Interviewer: The target is an HTH rpiR-type domain-containing protein from Tetragenococcus, and the binder is a nanobody, a small single-domain antibody.
Target sequence: MRLEERINQVDSFSNTEYVLLEYLISSKSKVINMQAAELAKHTFTSPASVTRLSQKLGFSGFNEFKFVFKTRSE
Starting binder sequence: QVQLVESGGGLVQPGGRLRLSCAASGFTFSSYIMQWYRQSPGTERELVAAISRSGGKTDYGDSVKGRFTISRDNAKTTVYLEMNSLKPEDTATYYCSALYGLRMYWGRGTQVTVSS

The two are predicted to dock like this:
């Protein structure tokens, strides 16, 4: 399943999840080089929230999400 | 062309109310999650409210919960933000945003100023 389709299948996100998604979209070139803790720092969220969003989208964690995110920007 | 046009901003006293509108065109409006963001000078952009594609689910930033209400009218391709009990700290440029997949579109913003 494409990443865009995974996002579109989620009915709604929490405030924290929207904040993370906005940063992921606006700062893709930076994010692909970050660990979960660094992303959490930039968004004023937690590493657990980053992991939970990744899992909500059907990935095992942020590293799997990031691999797909890096290769599926279309 | 995708366009998002905000309106309804202005100067209002503390405790006042305003209704923002965002008219959307150039895309299938009902397929998009709609959001309001705001930004004050010297700060990062902040999510204010979000509404699901159908309008059935909403979420709010903690600082506005209970005071602001997001809604949408898919037939009119418009999203609204009802702002009540306005405070000086609500002073910001308010931006309408549309999210689909990995795409986000932004309006130009409308200024809201809450001051005596």
């Amino acid at each position: 399943m494409r990443l865009e389709e995974r996002i579109n299948q989620v009915d709604s996100f929490s405030n924290t999840e929207y904040v993370l998604l906005e940063y992921l979209i606006s700062s893709k070139s930076k994010v692909i080089n970050m660990q979960a803790a660094e992303l959490a720092k930039h968004t004023f969220t937690s590493p657990a929230s980053v992991t939970r969003l990744s899992q909500k989208l059907g990935f095992s964690g942020f590293n799997e999400f990031k691999f797909v995110f890096k290769t599926r920007s279309e | 062309q995708v366009q998002l046009v905000e309106s309804g901003g202005g100067l209002v006293q503390p405790g006042g109310r305003l209704r923002l509108s965002c008219a959307a065109s150039g895309f299938t409006f009902s397929s998009y999650i709609m959001q309001w963001y705001r930004q004050s000078p010297g700060t990062e952009r902040e999510l204010v409210a979000a509404i699901s594609r159908s309008g059935g689910k909403t979420d709010y930033g903690d600082s506005v919960k209970g005071r602001f209400t997001i809604s949408r009218d898919n037939a009119k391709t418009t999203v609204y933000l009802e702002m009540n009990s306005l405070k000086p700290e609500d002073t910001a440029t308010y931006y309408c945003s549309a999210l689909y997949g990995l795409r986000m579109y932004w309006g130009r913003g409308t200024q809201v100023t809450v001051s005596s």
Where does the binder sit on the target?

Designer: It sits on a patch of helices and the loop between them. In CDR3, Leu102 lies against target Leu3, Glu4, Ile7 and Phe69, Tyr100 and Gly101 meet Asn8, and Met104 covers Glu22 and Ile25. In CDR2, Arg53 reaches Asn8 and Val10, Lys57 pairs with Asp11, and Asp59 meets Ser14 and Asn15. Target Tyr18 sits in the middle, touched by Ile33, Leu47, Ala50 and Leu99. Residues are numbered straight along each chain. The structures and binding effects we discuss are all computed; nothing here is a laboratory measurement, and whether any design really binds is unknown.

Interviewer: The first trial pairs I33V in CDR1 with S52R in CDR2. Do they tend to improve or spoil binding?

Designer: They tend to spoil it, by a large predicted margin, so the parent stays as it is. Ile33 packs on target Phe13 and Tyr18, while Ser52 only grazes Asp11 and Ser12. With both changed, the model finds no binding pose it trusts, so there are no new contacts to read. Arginine's charge should suit Asp11, so its bulk is a likelier problem, but the pair can't be separated.

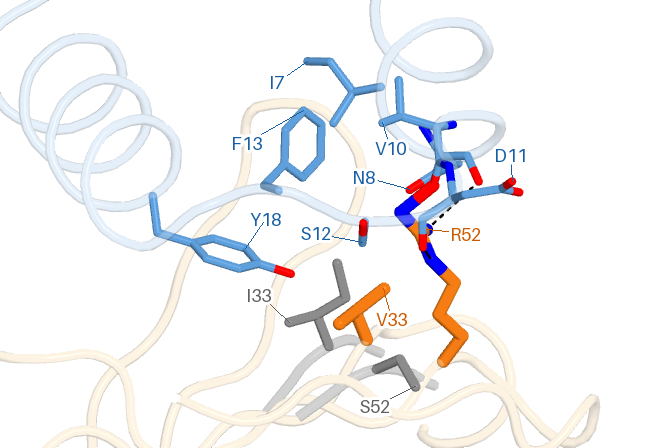
I33V and S52R near target Phe13, Tyr18, Asp11 and Ser12, with the old side chains gray, the new ones orange and the target's residues blue. Only one of the repeated predictions is pictured each time, with dashes for its possible hydrogen bonds; a bond that most other predictions lack is treated as absent in the text.

Interviewer: Next, R53L and D59L, both in CDR2. Do they do anything to binding at all?

Designer: Yes, they weaken it greatly in the predictions, and the parent is kept. Arg53's side chain hydrogen-bonds to Asn8 and to the backbone of Asn8 and Val10. Asp59 packs on Ser14 and Asn15 and hydrogen-bonds to Asn15's backbone. The double variant has no reliable pose. Leucine can't replace arginine's hydrogen bonds, which probably contributes; the share due to D59L is unknown.

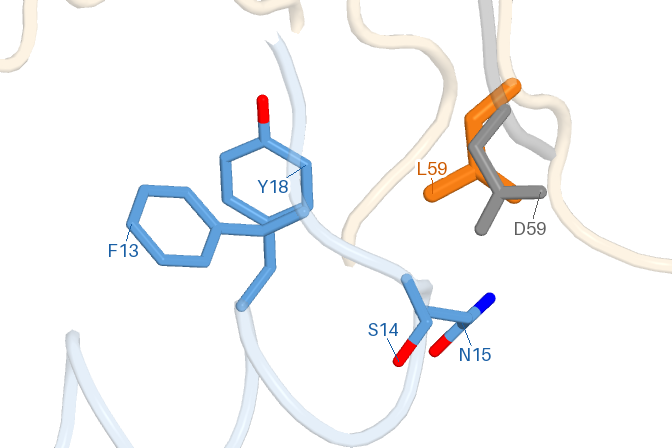
D59L beside target Phe13, Ser14, Asn15 and Tyr18.

Interviewer: True or false: compared with the parent, A50M with G101A changes binding very little.

Designer: False; predicted binding deteriorates sharply, and neither substitution is carried forward. Ala50, in CDR2, packs on Tyr18, and Gly101, in CDR3, hydrogen-bonds to Asn8 through its own backbone. The model can't place the variant with confidence. Methionine is much larger than alanine and may crowd Tyr18, though G101A could equally be involved.

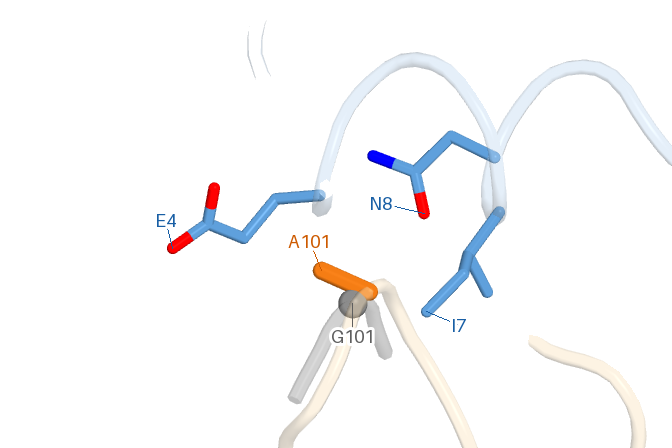
G101A beside target Glu4, Ile7 and Asn8.

Interviewer: And A50I together with L102H: improve or spoil?

Designer: They tend to spoil it, again with a large predicted loss, so the parent is unchanged. Leu102 fills a mostly greasy pocket formed by Leu3, Glu4, Ile7 and Phe69. No dependable pose emerges for the pair. Histidine is more polar than leucine and probably suits that pocket poorly, but Ala50 has also been enlarged, so the blame stays shared.

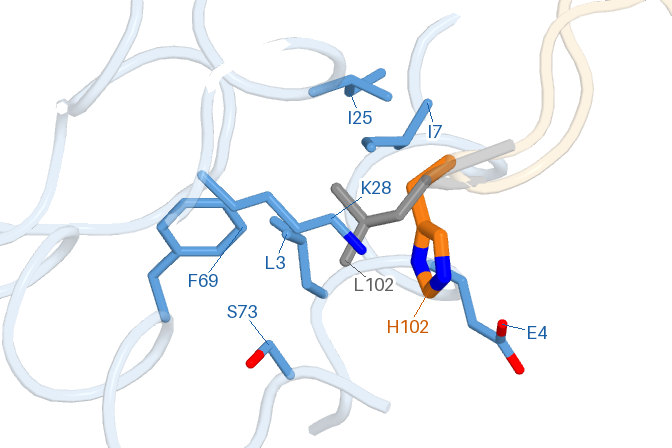
L102H beside target Leu3, Glu4, Ile7 and Phe69.

Interviewer: The next trial returns to positions 33 and 52, with I33P and S52G. Does the pair affect binding?

Designer: Yes, it weakens it greatly, according to the model, and the parent stays. This time there is a pose to inspect. Pro33 keeps Tyr18 but loses Phe13, and Gly52 still only skims Asp11 and Ser12. Arg53 gives up its packing on Asn8 and its hydrogen bonds to Asn8's side chain and Val10's backbone. Tyr32 gains Asn8, and Gln35 gains packing and a hydrogen bond with Tyr18, without making up the difference. Proline's rigidity may disturb the loop.

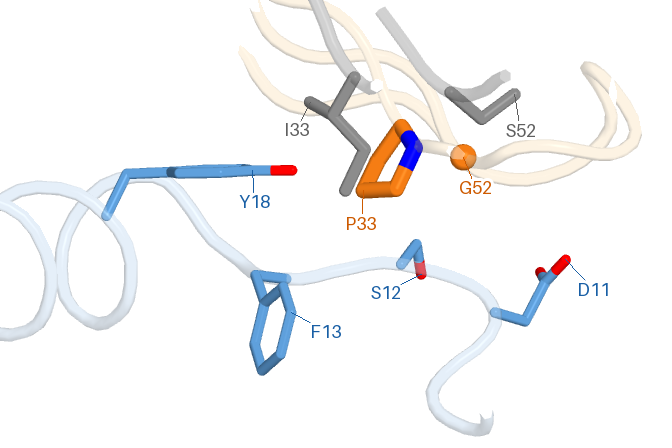
I33P and S52G near target Asp11, Ser12, Phe13 and Tyr18.

Interviewer: True or false: L99V with Y100Q, both in CDR3, changes binding very little.

Designer: False; binding is predicted to deteriorate a great deal, and the parent is retained. Leu99 packs on Tyr18 and Tyr100 on Asn8, but the variant yields no trustworthy pose. Valine is shorter than leucine, and glutamine lacks tyrosine's aromatic ring. Either loss could matter, and this trial can't say which.

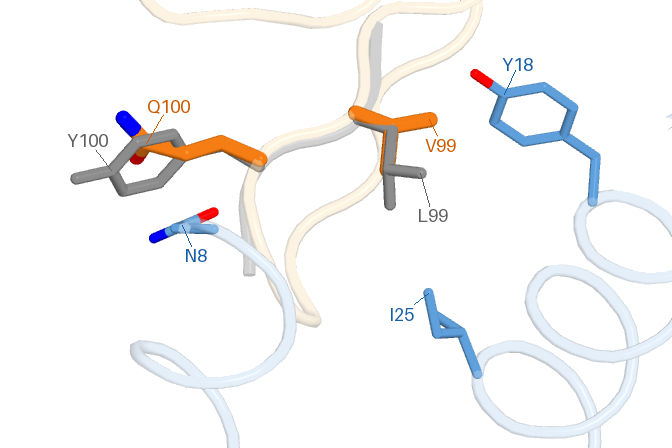
L99V and Y100Q laid onto the earlier design's pose, near target Asn8, Tyr18 and Ile25.

Interviewer: Now I33L on its own. Does it tend to improve or spoil binding?

Designer: It tends to improve it, in the predictions, so Leu33 joins the parent. Leu33 holds on to Phe13 but lets go of Tyr18, which Gln35 now covers. Arg53 loses its bond to Asn8's side chain yet keeps those to the backbone of Asn8 and Val10. Leucine is as greasy as isoleucine and similar in size, so it plausibly still suits Phe13. The contacts alone don't explain why it does better.

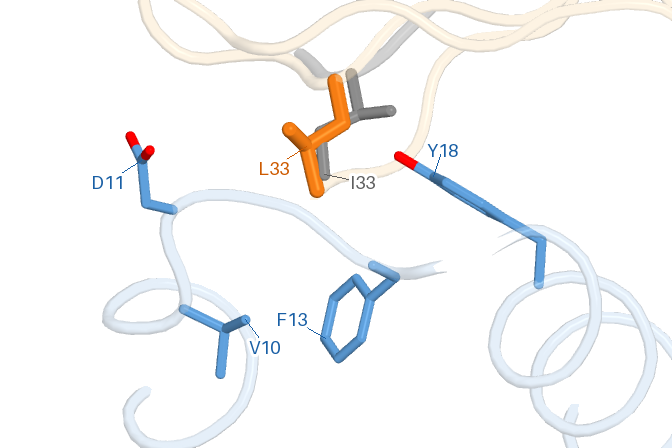
I33L beside target Val10, Asp11, Phe13 and Tyr18.

Interviewer: Does S52N with Y100H do anything to binding?

Designer: Yes, the pair is predicted to strengthen it, and both substitutions enter the parent. Ser52 hardly reached the target, whereas Asn52 hydrogen-bonds to Asp11. His100 keeps the packing on Asn8 and adds a hydrogen bond to it. Leu102 loses a contact with Arg72. The new polar contacts probably help, but neither substitution has been tested alone.

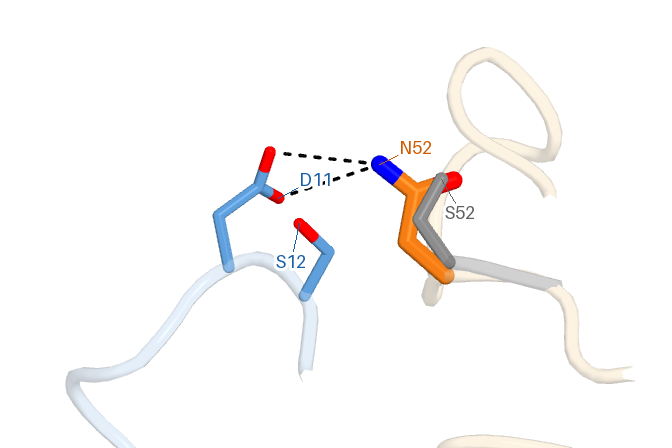
S52N beside target Asp11 and Ser12.

Interviewer: True or false: L102I changes binding very little.

Designer: True, as far as the model can tell; the two rank about the same, and the parent keeps Leu102. Ile102 still packs on Leu3, Glu4 and Ile7 but loses Phe69. Elsewhere, Tyr37 gains Glu22 and Leu99 loses Tyr18. One greasy side chain replaces another of similar size, which probably explains the small effect.

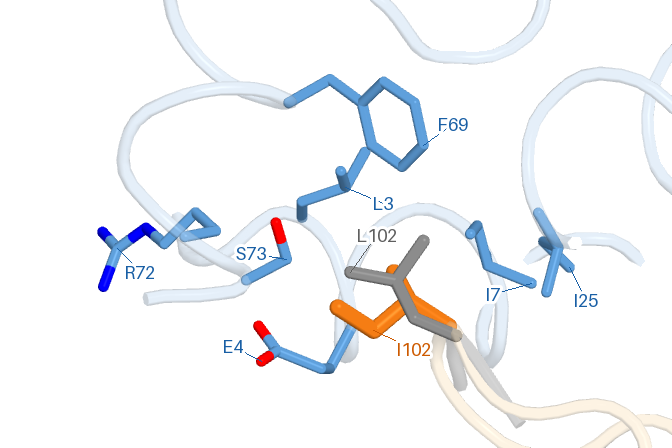
L102I beside target Leu3, Glu4, Ile7 and Phe69.

Interviewer: What about N52Y: does it improve or spoil binding?

Designer: It tends to spoil it, with a large predicted drop, so Asn52 stays. Asn52's hydrogen bond to Asp11 is the contact at stake, and with tyrosine the model no longer settles on a credible pose. As this is a single substitution, the loss belongs to it. Tyrosine is far bulkier than asparagine and may simply not fit.

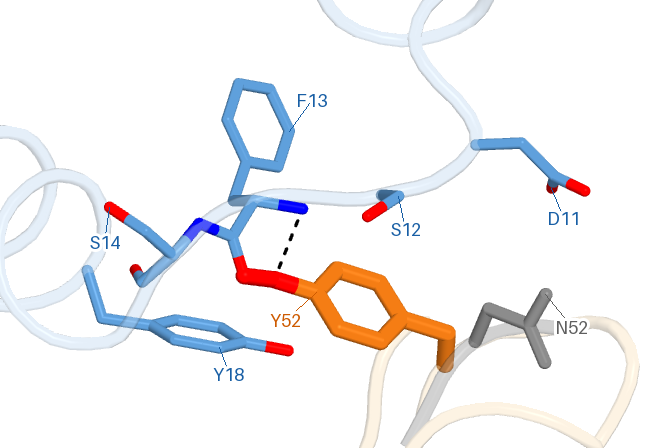
N52Y beside target Asp11, Ser12, Phe13 and Tyr18.

Interviewer: Does R53T with L102M have any effect?

Designer: Yes, the pair is predicted to weaken binding, and the parent is kept. Thr53 has no lasting contact with the target, so the bonds to the backbone of Asn8 and Val10 disappear. Met102 stays on Leu3, Ile7 and Phe69, swapping Glu4 for Ile25. Threonine is much shorter than arginine, which probably accounts for some of the loss, though L102M isn't cleared.

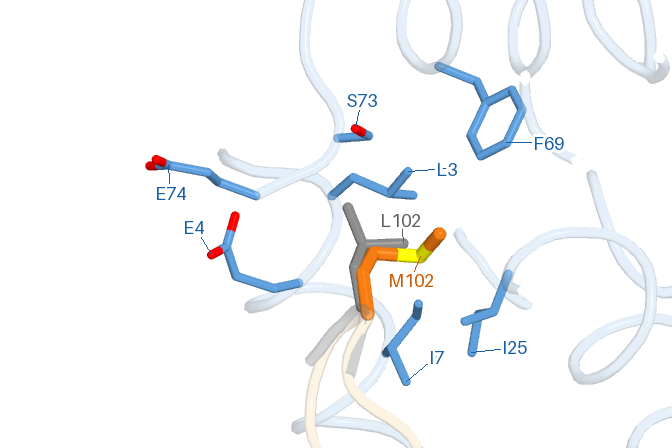
L102M beside target Leu3, Glu4, Ile7, Ile25 and Phe69.

Interviewer: True or false: G101P, alone, changes binding very little.

Designer: False; predicted binding deteriorates badly, and Gly101 remains. The backbone hydrogen bond from position 101 to Asn8 is lost, and His100 loses both its hydrogen bond and its packing there. Pro101 packs on Glu4 and Ile7 instead, and Leu102 picks up Arg72. Proline is far more rigid than glycine, which may be what upsets this stretch.

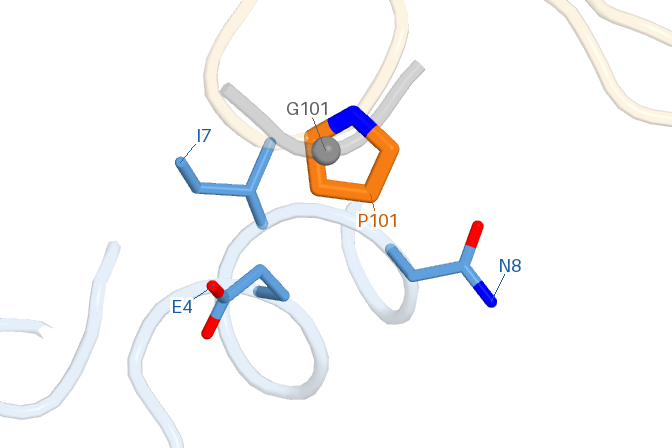
G101P beside target Glu4, Ile7 and Asn8.

Interviewer: Does Q35Y, in CDR1, improve or spoil binding?

Designer: It tends to spoil it in the predictions, so Gln35 stays. Tyr35 actually keeps Tyr18 and adds a hydrogen bond to Phe13's backbone. Tyr37 and Ser97 also gain contacts with Tyr18, and Asn52 packs on Asp11. But Leu47 and Ala50 lose Tyr18, and Asp59 loses its bond to Asn15's backbone. The larger tyrosine probably displaces its neighbours.

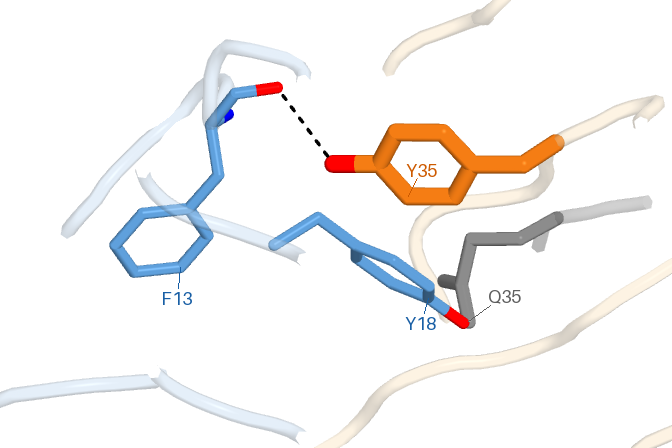
Q35Y beside target Phe13 and Tyr18.

Interviewer: Next, N52S, which restores the starting residue, along with K57V. Any effect?

Designer: Yes, the model has them weakening binding greatly, and the parent keeps Asn52 and Lys57. Ser52 packs on Asp11 but no longer hydrogen-bonds to it. Val57 still touches Ser12 but can't form lysine's salt bridge with Asp11. A new backbone bond from Tyr60 to Asn15 doesn't compensate. Losing the positive charge opposite Asp11 is a likely cause, though the two changes aren't separated.

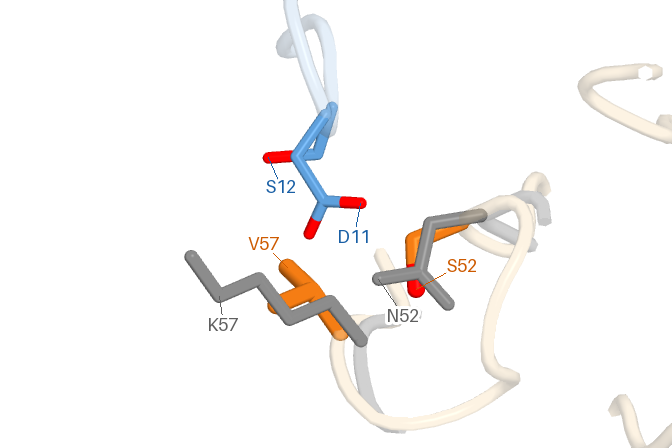
N52S and K57V beside target Asp11 and Ser12.

Interviewer: True or false: R53L with G101D changes binding very little.

Designer: False; binding is predicted to deteriorate, and the parent stands. Asp101 looks productive: its backbone bonds to Asn8 and Arg72, and its side chain hydrogen-bonds to Asn8 and forms a salt bridge with Arg72. Leu53, however, scarcely reaches Asp11 and loses arginine's bonds to the backbone of Asn8 and Val10. Leu99 also loses Tyr18, and Leu102 loses Glu4. The binder's Arg103 now lies near Arg72, and that like-charge repulsion may add to the cost.

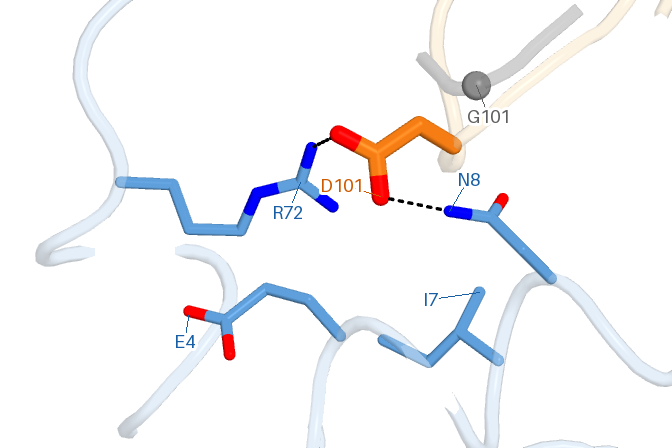
G101D beside target Glu4, Ile7, Asn8 and Arg72.

Interviewer: Do D59I and M104L, taken together, improve or spoil binding?

Designer: They tend to improve it, by the model's reckoning, and both enter the parent. Ile59 trades aspartate's hydrogen bond to Asn15's backbone for packing on Ser14, Asn15 and Tyr18. Leu104 keeps methionine's contacts with Glu22 and Ile25. Asn52 now packs on Asp11 too, while Leu99 loses Tyr18. Greasy isoleucine probably suits Tyr18's ring, but the share of each substitution is unknown.

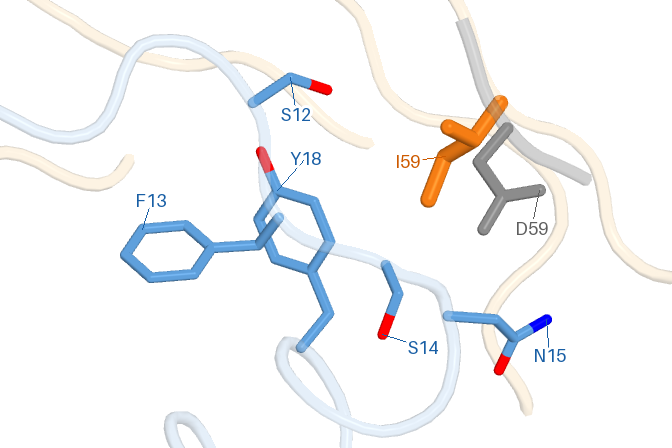
D59I beside target Ser14, Asn15 and Tyr18.

Interviewer: Does H100Y, which restores the starting tyrosine, do anything alongside L104R?

Designer: Yes, the pair is predicted to weaken binding, so His100 and Leu104 stay. Tyr100 keeps its hydrogen bond and packing with Asn8 and adds Glu4. Arg104 makes only glancing contact with Tyr18, Glu22 and Ile25. Arg53 gains a salt bridge with Asp11 and Leu102 gains Ile25, but Leu102 loses Leu3 and Glu4, and Glu44 loses Phe44. A charged side chain is probably a poor match for Ile25, even with Glu22 nearby.

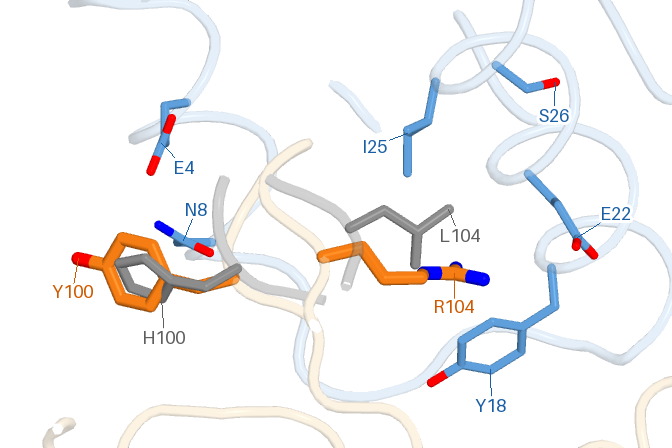
H100Y and L104R near target Glu4, Asn8, Glu22 and Ile25.

Interviewer: True or false: G101F with L102M changes binding very little.

Designer: False; predicted binding deteriorates severely, and the parent is unchanged. Phe101 packs on Glu4 and Asn8 but gives up the backbone bond to Asn8. Met102 keeps all of leucine's contacts and adds Ile25. Arg53 gains a salt bridge with Asp11 and Leu99 gains Phe13, while Lys57 loses Ser12 and His100 loses its packing on Asn8. Phenylalanine's bulk in glycine's place is the likelier trouble, though L102M came with it.

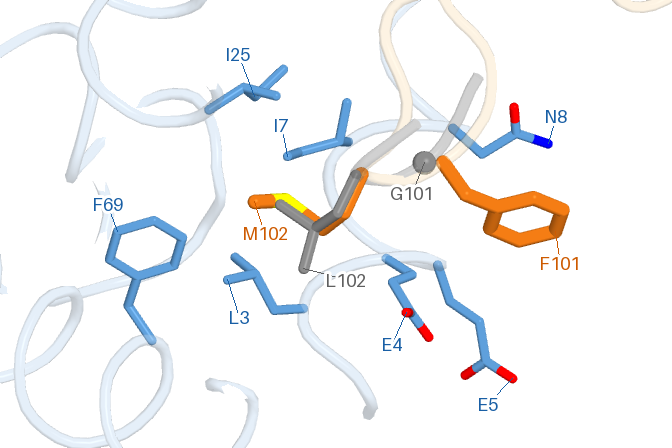
G101F and L102M near target Leu3, Glu4, Ile7, Asn8 and Phe69.

Interviewer: So which design comes out best overall?

Designer: The parent as it now stands, with I33L, S52N, D59I, Y100H and M104L. It is predicted to bind far better than the starting design, and the model is confident of its interface.
Best design sequence: QVQLVESGGGLVQPGGRLRLSCAASGFTFSSYLMQWYRQSPGTERELVAAINRSGGKTIYGDSVKGRFTISRDNAKTTVYLEMNSLKPEDTATYYCSALHGLRLYWGRGTQVTVSS

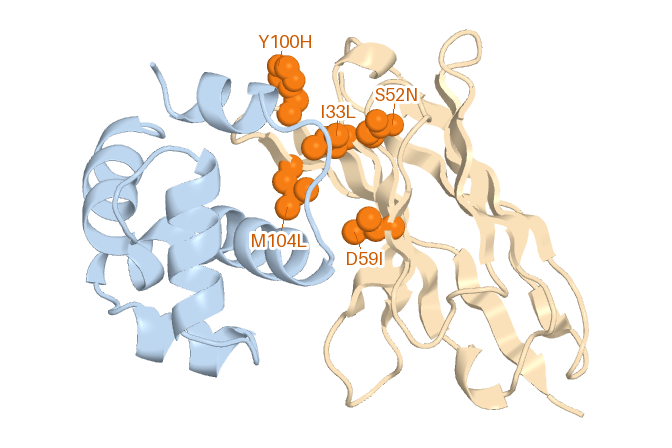
The whole complex, with the target pale blue, the binder pale orange, and the side chains that differ from the start shown as orange spheres.

Interviewer: What does this target want from a binder?

Designer: The predictions favor greasy side chains over the greasy parts of the patch. At 102, leucine and isoleucine do about equally well against Leu3, Glu4 and Ile7; methionine appears only in losing pairs, so it remains doubtful. Leucine suits 33, facing Phe13, and 104, facing Glu22 and Ile25, though M104L was only tried with D59I. At 59, isoleucine packs well around Tyr18, but leucine failed there alongside R53L, so that lesson is tentative.

Around the loop, they favor polar and positive groups. Asn52 and Lys57 both engage Asp11, and Arg53 holds the backbone of Asn8 and Val10. Every trial that replaces Arg53 or Lys57 loses, though always with a second substitution. At 100, histidine sits well on Asn8, and tyrosine makes similar contacts.

As for what to avoid, keep Gly101: proline alone is very costly there, and alanine, aspartate and phenylalanine all sit in losing pairs. Avoid tyrosine at 52 and at 35, and be wary of enlarging Ala50 beside Tyr18. A new contact isn't enough in itself, since several losing variants gain some while disturbing their neighbours.